Student: What is the target, and where does the binder sit on it?

Tutor: It is a DUF2695 domain-containing protein from Actinomycetes, possibly just one domain of it. The site is mostly helical, with exposed hydrophobic side chains flanked by charged ones and a short loop. All structures and outcomes here are computed, and none has been measured.

Student: Here is the target: MDRELIENEAEQILLESSHALLTPKPGECLVCYVDRQFAEFGCDNTHRFAMAYRDHAAPRATALLQRLSVLGACCCDCEMFMNAFHPASRLWTGGYWQPGSDGYDTWVDAEPPARMPPCAGVRRGSVQPCANWDAAR

And here is the starting binder, a nanobody: QVQLQESGGGLVQAGGSLRLSCAASGTNFGLLIFGWYRQAPGKERELVAGIIGDVFTTYADSVKSRFTISRDNAKNTVYLQMNSLKPEDTAVYYCAAAGIFGDEYEYWGQGTQVTVSS

Modelled complex:
Amino acid sequence: MDRELIENEAEQILLESSHALLTPKPGECLVCYVDRQFAEFGCDNTHRFAMAYRDHAAPRATALLQRLSVLGACCCDCEMFMNAFHPASRLWTGGYWQPGSDGYDTWVDAEPPARMPPCAGVRRGSVQPCANWDAAR
Amino acid sequence: QVQLQESGGGLVQAGGSLRLSCAASGTNFGLLIFGWYRQAPGKERELVAGIIGDVFTTYADSVKSRFTISRDNAKNTVYLQMNSLKPEDTAVYYCAAAGIFGDEYEYWGQGTQVTVSS
Repeated sequence: MDRELIENEAEQILLESSHALLTPKPGECLVCYVDRQFAEFGCDNTHRFAMAYRDHAAPRATALLQRLSVLGACCCDCEMFMNAFHPASRLWTGGYWQPGSDGYDTWVDAEPPARMPPCAGVRRGSVQPCANWDAAR
Repeated sequence: QVQLQESGGGLVQAGGSLRLSCAASGTNFGLLIFGWYRQAPGKERELVAGIIGDVFTTYADSVKSRFTISRDNAKNTVYLQMNSLKPEDTAVYYCAAAGIFGDEYEYWGQGTQVTVSS
């Protein structure tokens, strides 16, 4: 029986699980990373996941939080999805007029996808969204 | 800077219970990884229980089913409920915390003594 392995097993599991849950995946864009972390852990009213992405995947992007603030995401990760980014227009359903049964046009509400597709990828070091996201203008 | 303060240690008879608390102060950096470590005289420090956010926990085999780690986000406090205590659980218990990546942001409390008499 390897006593050292038994005594260290819980710490190894904790470290492996933290890396699996919290590390940006290779090629994963900022917005996809924050989206999945927000879904898992929620918002704590800070930029914790945006900062984690910068520090791990894009360390040269020292102005990231300033840029997010300009886009309307000044204060926390959840503001990215309220103000700065939304799913790419090709992923939405609805958002058009169609003829109604009474001769008047009816607006079909635009609805975002229920689930985002897998990240489309970005260059190493990029803080840009992948092709699955549009910046708000 | 994060500061961690343990409390709840003391002397207890075998079979008894204690609840340790770890209050985190001085931070808003989104600490997600907490651990309870213990060190008995002459032994290496070992992880007893760990928690990531509110969703993942792990335990050393020697304390499974007897100890429970939990987190109260409103109080910014992590707990270790210790039941069915044994003399072998006698140690100084330390709270530790890390930021999102765990291996760069490591904070430790000063420790609280737990002594289990037979």

How do they meet?

Tutor: Residues are numbered sequentially along each chain, without an antibody scheme. In CDR2, the binder's Ile52, Phe56 and Thr58 gather around target Leu14. Leu32 in CDR1 and Ile100 in CDR3 cover target Leu22 and Phe49, while framework Tyr37 hydrogen-bonds to target Glu11. Each round makes swaps in the working design, the best binder so far.

Student: What does L31Q/D54S/I100L do?

Tutor: It is predicted to impair binding. The binder's Gln31 and Ser54 form new hydrogen bonds, to the target's Cys43 backbone and Glu40 respectively. Leu100 trades target Arg48 and Ala52 for Phe41. The pose shifts, however, taking binder Leu32 off target Leu22 and Phe49, and binder Ile33 off target Ser18. The gains may not cover the losses, so the starting design stays.

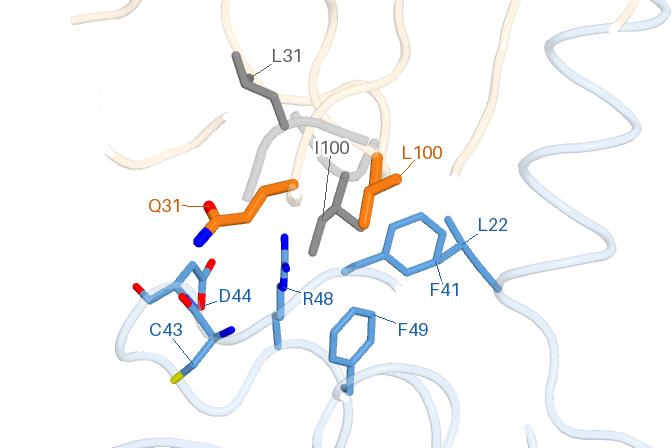
I100L and L31Q near target Phe41, Cys43 and Arg48, with old side chains gray, new ones orange and target residues blue. Dashes in these pictures mark polar contacts in a single prediction; the text counts only contacts that most of the models share.

Student: And L32E/G50Y/F101N?

Tutor: Predicted affinity falls sharply, and the binder has no reliable placement. Its Leu32 lay on target Leu22 and Phe49, and its Phe101 on target Pro24, Ala52 and their neighbors. Polar replacements probably suit these surfaces poorly, and tyrosine adds bulk where Gly50 grazed target Leu14.

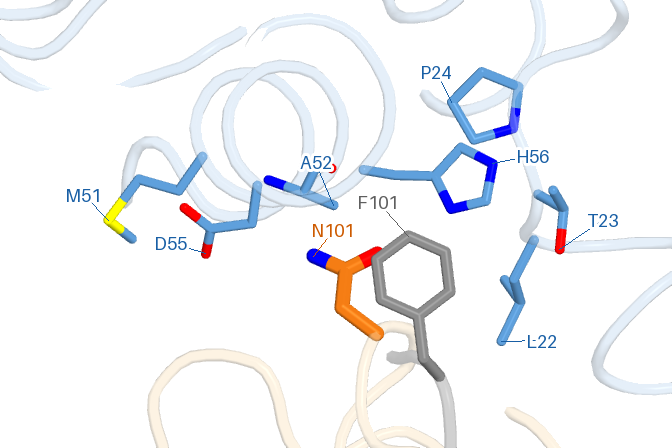
F101N beside target Pro24, Ala52 and His56.

Student: What about A98R/I100L?

Tutor: Computed binding goes up, making this the working design. Arg98 only brushes target Leu14 and Leu15, where alanine had no stable contact. Leu100 again lies against target Leu22, Phe41 and Phe49, and the pose shifts with the same losses as in the first round, suggesting that I100L drives the movement. This time binder Leu31 settles on target Phe41, Asp44 and Phe49, which may compensate.

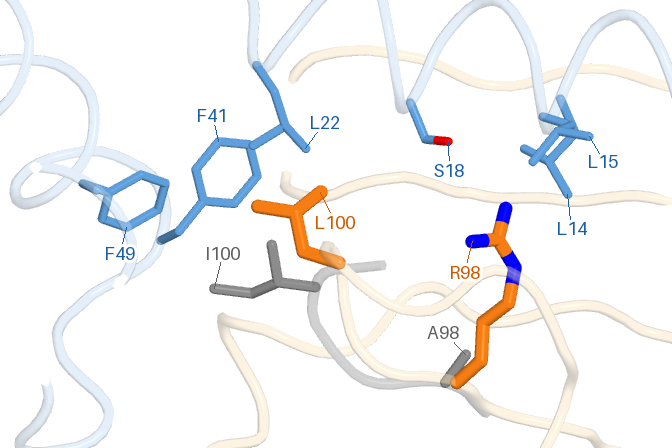
I100L and A98R with target Leu14, Leu15, Leu22, Phe41 and Phe49.

Student: How does L31F/I33Y/T58L fare?

Tutor: It is predicted to diminish binding greatly. Phe31 keeps only a glancing touch on target Phe41, giving up leucine's packing, and binder Val55 leaves target Leu21 and Glu40. Tyr33 still meets target Leu14, and Leu58 adds target Ala10. The rings may simply fit less well than the branched chains they replace.

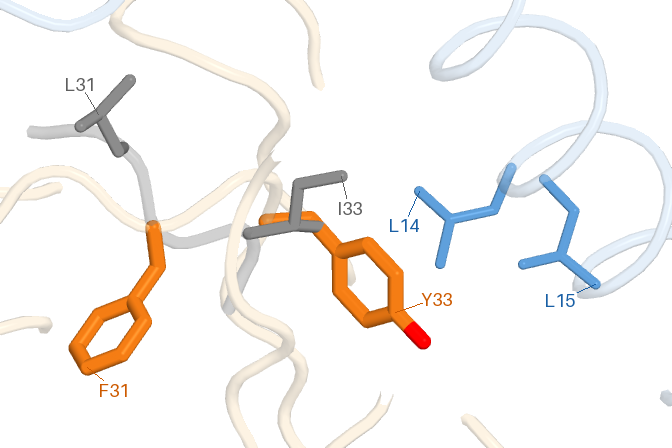
L31F and I33Y, shown with target Leu14 and Leu15.

Student: Next is I33W/D54H.

Tutor: Computed binding drops steeply, leaving the pose uncertain. Binder Asp54 made a backbone hydrogen bond to target Glu40 despite their like charges, so replacing it could have eased a repulsion. Any such benefit may be swamped by tryptophan's bulk where Ile33 met target Leu14, though either swap could be responsible.

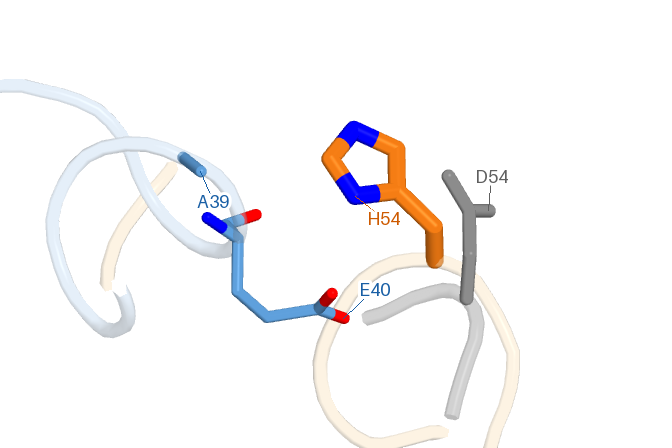
D54H next to target Ala39 and Glu40.

Student: What happens with L31P/F101M?

Tutor: Predicted affinity falls a long way. Met101 keeps phenylalanine's partners, target Leu22, Arg48 and Phe49. Pro31 hardly reaches target Arg48 and gives up leucine's hold on Phe41, Asp44 and Phe49. That is the visible loss, and proline may also constrain CDR1.

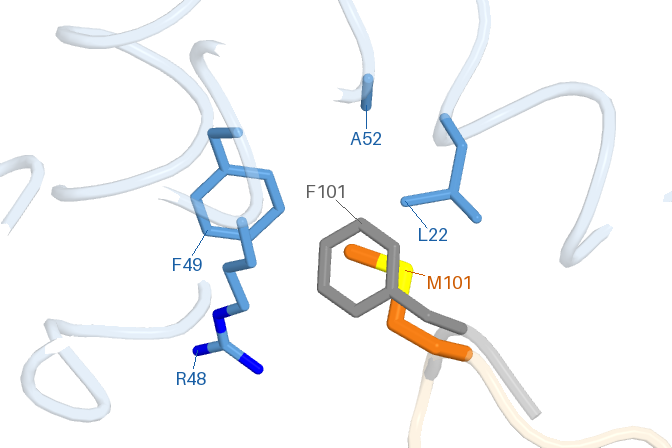
F101M among target Leu22, Arg48, Phe49 and Ala52.

Student: And G50S/G53S/Y59Q?

Tutor: These swaps are predicted to impair binding severely, and no dependable pose emerges. The original residues made only faint contacts: Gly50 with target Leu14, Gly53 with target Glu40 and Phe41, and Tyr59 with target Ala10. Glycine may matter by leaving room, or by allowing backbone shapes that other residues resist.

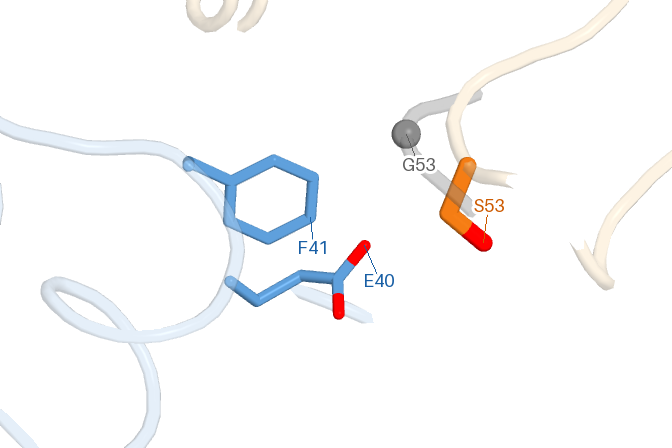
G53S beside target Glu40 and Phe41.

Student: What of I52Y/T58W/R98Q?

Tutor: Computed binding goes far down, with no trustworthy arrangement of the complex. Binder Ile52 nestled among target Leu14, Ser17, Ser18, Leu21 and Phe41, and Thr58 also rested on Leu14. Two large rings could crowd this patch, while R98Q alters only a light contact.

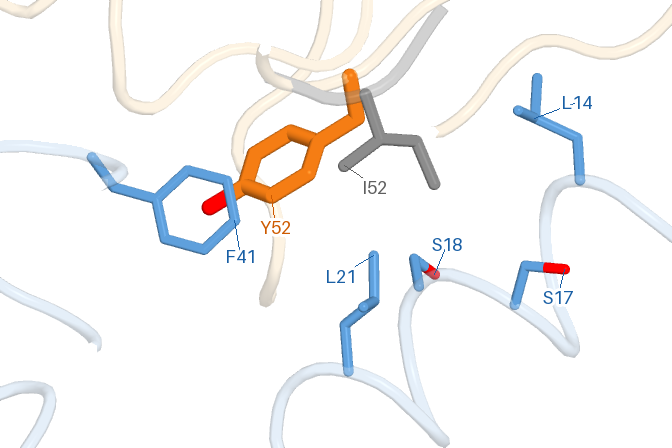
I52Y amid target Leu14, Ser17, Ser18, Leu21 and Phe41.

Student: How about G50V/F101I?

Tutor: The pair is predicted to diminish binding sharply, and the placement becomes unclear. Valine adds a branched side chain where Gly50 skimmed target Leu14. Isoleucine remains hydrophobic but lacks the broad ring that Phe101 laid on target Leu22, Arg48 and Phe49. Either could spoil the fit.

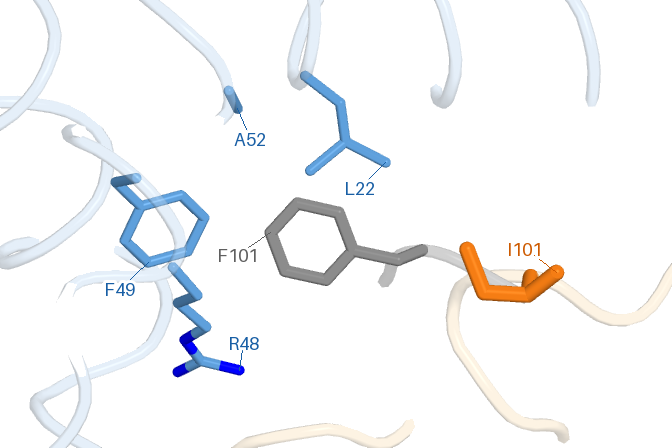
F101I with target Leu22, Arg48, Phe49 and Ala52.

Student: What comes of F56G/D103E?

Tutor: Predicted affinity falls. Binder Phe56 covered target Ile13, Leu14 and Ser17, whereas glycine scarcely reaches Leu14. Nearby, binder Ile52 slips off target Leu14 and Ser17, although it gains Leu22. Position 103 has no stable contact in either form, so the missing ring is the likelier cause.

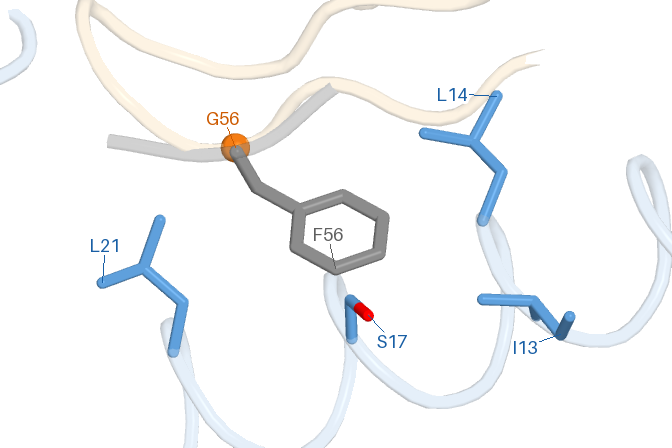
F56G opposite target Ile13, Leu14, Ser17 and Leu21.

Student: And I52W/Y105T?

Tutor: Computed binding goes down heavily, and the pose cannot be pinned down. Binder Tyr105 had no lasting hold on the target, whereas Ile52 was closely surrounded. Tryptophan is plausibly too large for the space between target Leu14, Leu21 and Phe41.

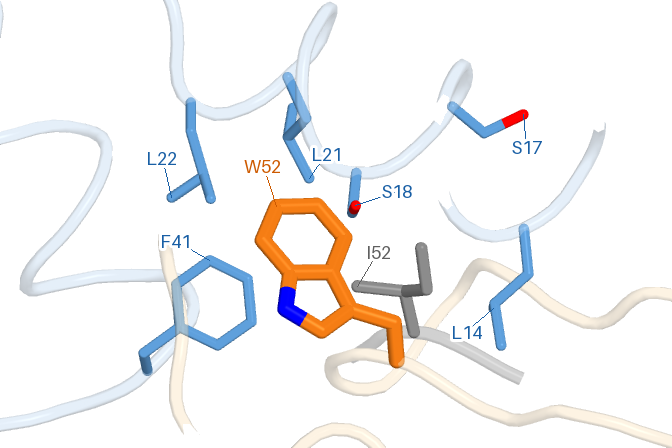
I52W among target Leu14, Leu21 and Phe41.

Student: What does G30T/L31I do?

Tutor: It is predicted to impair binding. Thr30 adds a hydrogen bond to the backbone of target Phe41, which glycine only brushed. But Ile31 rests on target Arg48 in place of Phe41, Asp44 and Phe49. Isoleucine branches closer to the backbone than leucine, which may deny it the same fit.

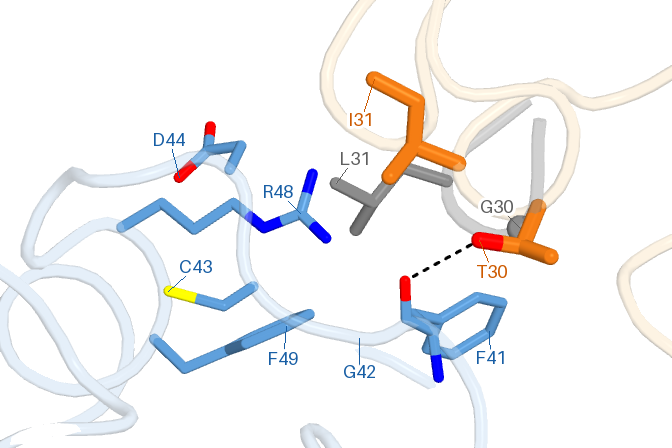
L31I and G30T near target Phe41, Asp44, Arg48 and Phe49.

Student: Now I33L/G50T/D103N?

Tutor: Predicted affinity plunges, with no convincing pose. Binder Asp103 had no regular partner, while Ile33 and Gly50 both faced target Leu14. Every replacement of Gly50 so far has come with an uncertain pose, suggesting little room there, though each had companion swaps.

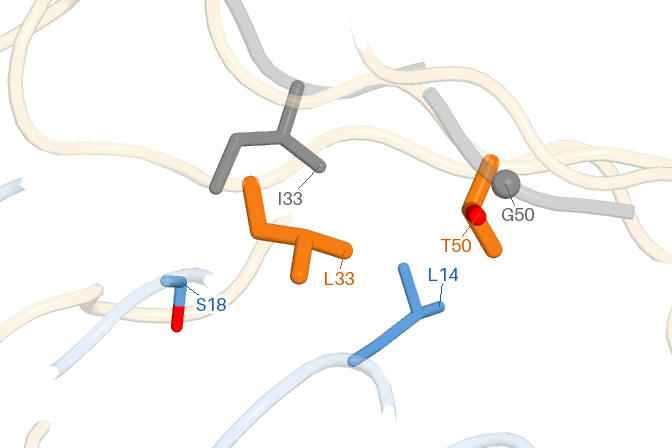
I33L and G50T beside target Leu14 and Ser18.

Student: What about G30Y/I52F/T58V?

Tutor: The combination is predicted to diminish binding greatly, again without a settled pose. Tyr30 adds bulk near target Phe41, and Val58 replaces a similarly sized residue on target Leu14. Phe52 repeats a pattern: aromatic rings at this binder position keep accompanying large losses, perhaps because the hollow suits a compact chain.

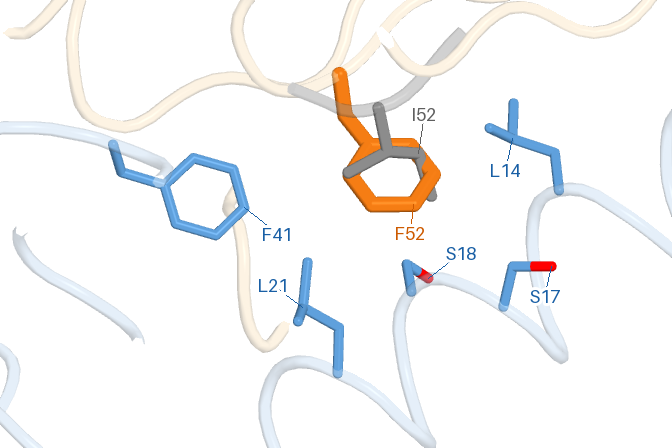
I52F with target Leu14, Ser17, Ser18, Leu21 and Phe41.

Student: And T58V/Y105F?

Tutor: Computed binding is essentially unchanged, so the working design stays. Val58 extends from target Leu14 to Ala10 and Ile13, Phe105 rests on target Leu14, and binder Arg98 gains a hydrogen bond to target Ser18. The contacts do not explain why this brings no gain. Still, valine looks tolerable at 58, pointing to the other swaps in the previous round.

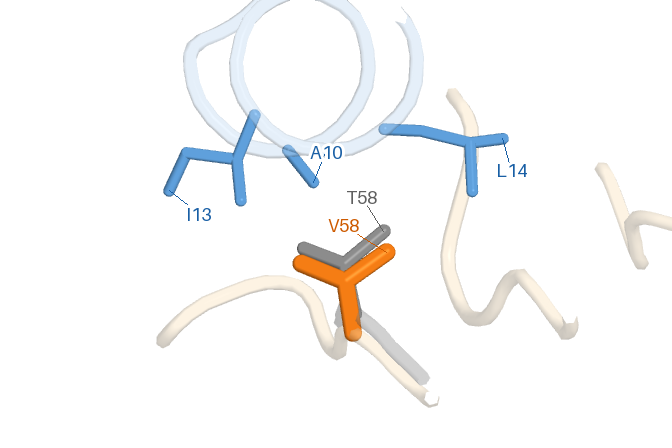
T58V against target Ala10, Ile13 and Leu14.

Student: How does G30R/L31Q/D103E turn out?

Tutor: It is predicted to boost binding and becomes the working design. Where glycine barely reached, Arg30 lies on target Phe41 and hydrogen-bonds to the backbone of Ala39 and Glu40. Gln31 keeps leucine's packing on target Phe41 and Asp44, loses Phe49, and adds hydrogen bonds to the Gly42 backbone and Arg48. Glu103 just grazes target Leu15. Long polar side chains seem to suit the exposed backbone at this helix end. L31Q and D103E each appeared in losing combinations earlier, so neither guarantees a gain.

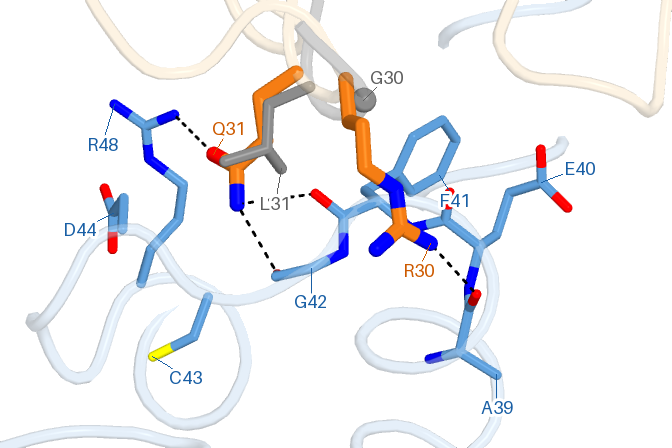
L31Q and G30R alongside target Ala39, Glu40, Phe41, Gly42 and Arg48.

Student: What follows from G99D/Y105I?

Tutor: Predicted affinity rises, and both swaps are carried forward. Asp99 forms a salt bridge with target Arg48, where glycine had no stable contact. Ile105 gives up tyrosine's faint touch on target Leu14. Elsewhere, the binder's Gln31 reaches target Phe49, its Arg98 hydrogen-bonds to target Ser18, and its Glu103 settles on target Leu15. Charge pairing is the likeliest explanation, though Asp99 is never tried alone.

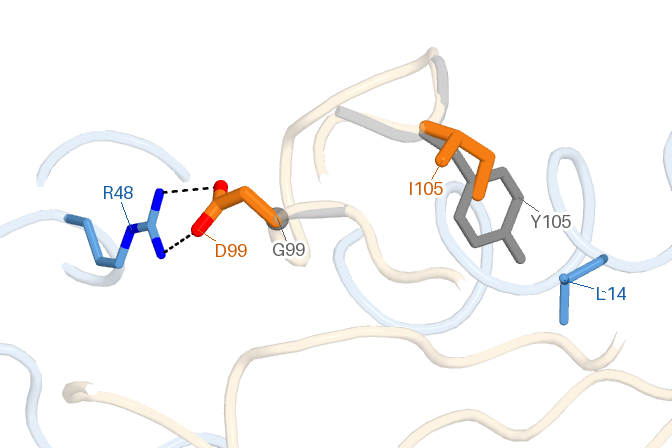
G99D and Y105I with target Arg48 and Leu14.

Student: And I33V/E103M?

Tutor: Computed binding holds about level, and the swaps are not kept. Val33 meets target Leu14 as isoleucine did, and Met103 meets target Leu15 as glutamate did. This suggests that 33 can shrink a little and that 103 needs no charge.

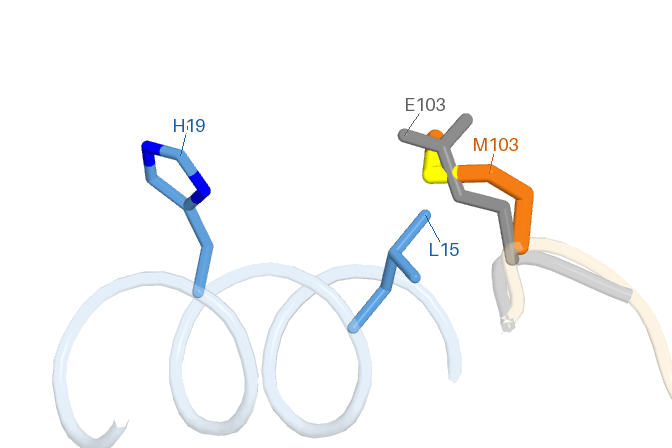
E103M near target Leu15 and His19.

Student: Which design is best overall?

Tutor: The one carrying G30R/L31Q/A98R/G99D/I100L/D103E/Y105I. It is predicted to improve binding greatly over the start, and its interface is modelled with confidence.

Its sequence is: QVQLQESGGGLVQAGGSLRLSCAASGTNFRQLIFGWYRQAPGKERELVAGIIGDVFTTYADSVKSRFTISRDNAKNTVYLQMNSLKPEDTAVYYCAARDLFGEEIEYWGQGTQVTVSS

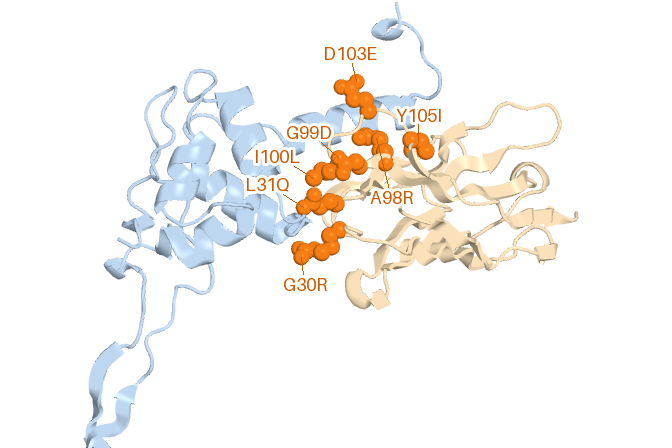
The whole final complex, with the target pale blue, the binder pale orange and side chains that differ from the start as orange spheres.

Student: So what does this target want from a binder?

Tutor: The predictions favor a closely fitted hydrophobic center. The binder's compact Ile52 sits between target Leu14, Leu21 and Phe41, and its aromatic Phe56 covers target Ile13 and Leu14. Isoleucine or valine serves at binder position 33, and threonine or valine at 58. The binder's Leu100 and Phe101 cover target Leu22 and Phe49.

Around that center, they favor polar side chains with specific partners: binder Arg30 and Gln31 for the target backbone from Ala39 to Gly42, Asp99 for target Arg48, Arg98 for target Ser18, and framework Tyr37 for target Glu11.

They disfavor rings at binder positions 33 and 52, any side chain at 50, stripping the ring from 56, and swaps at 31 that give up packing on target Phe41. Because the swaps always come in groups, these preferences are inferences from patterns across the rounds.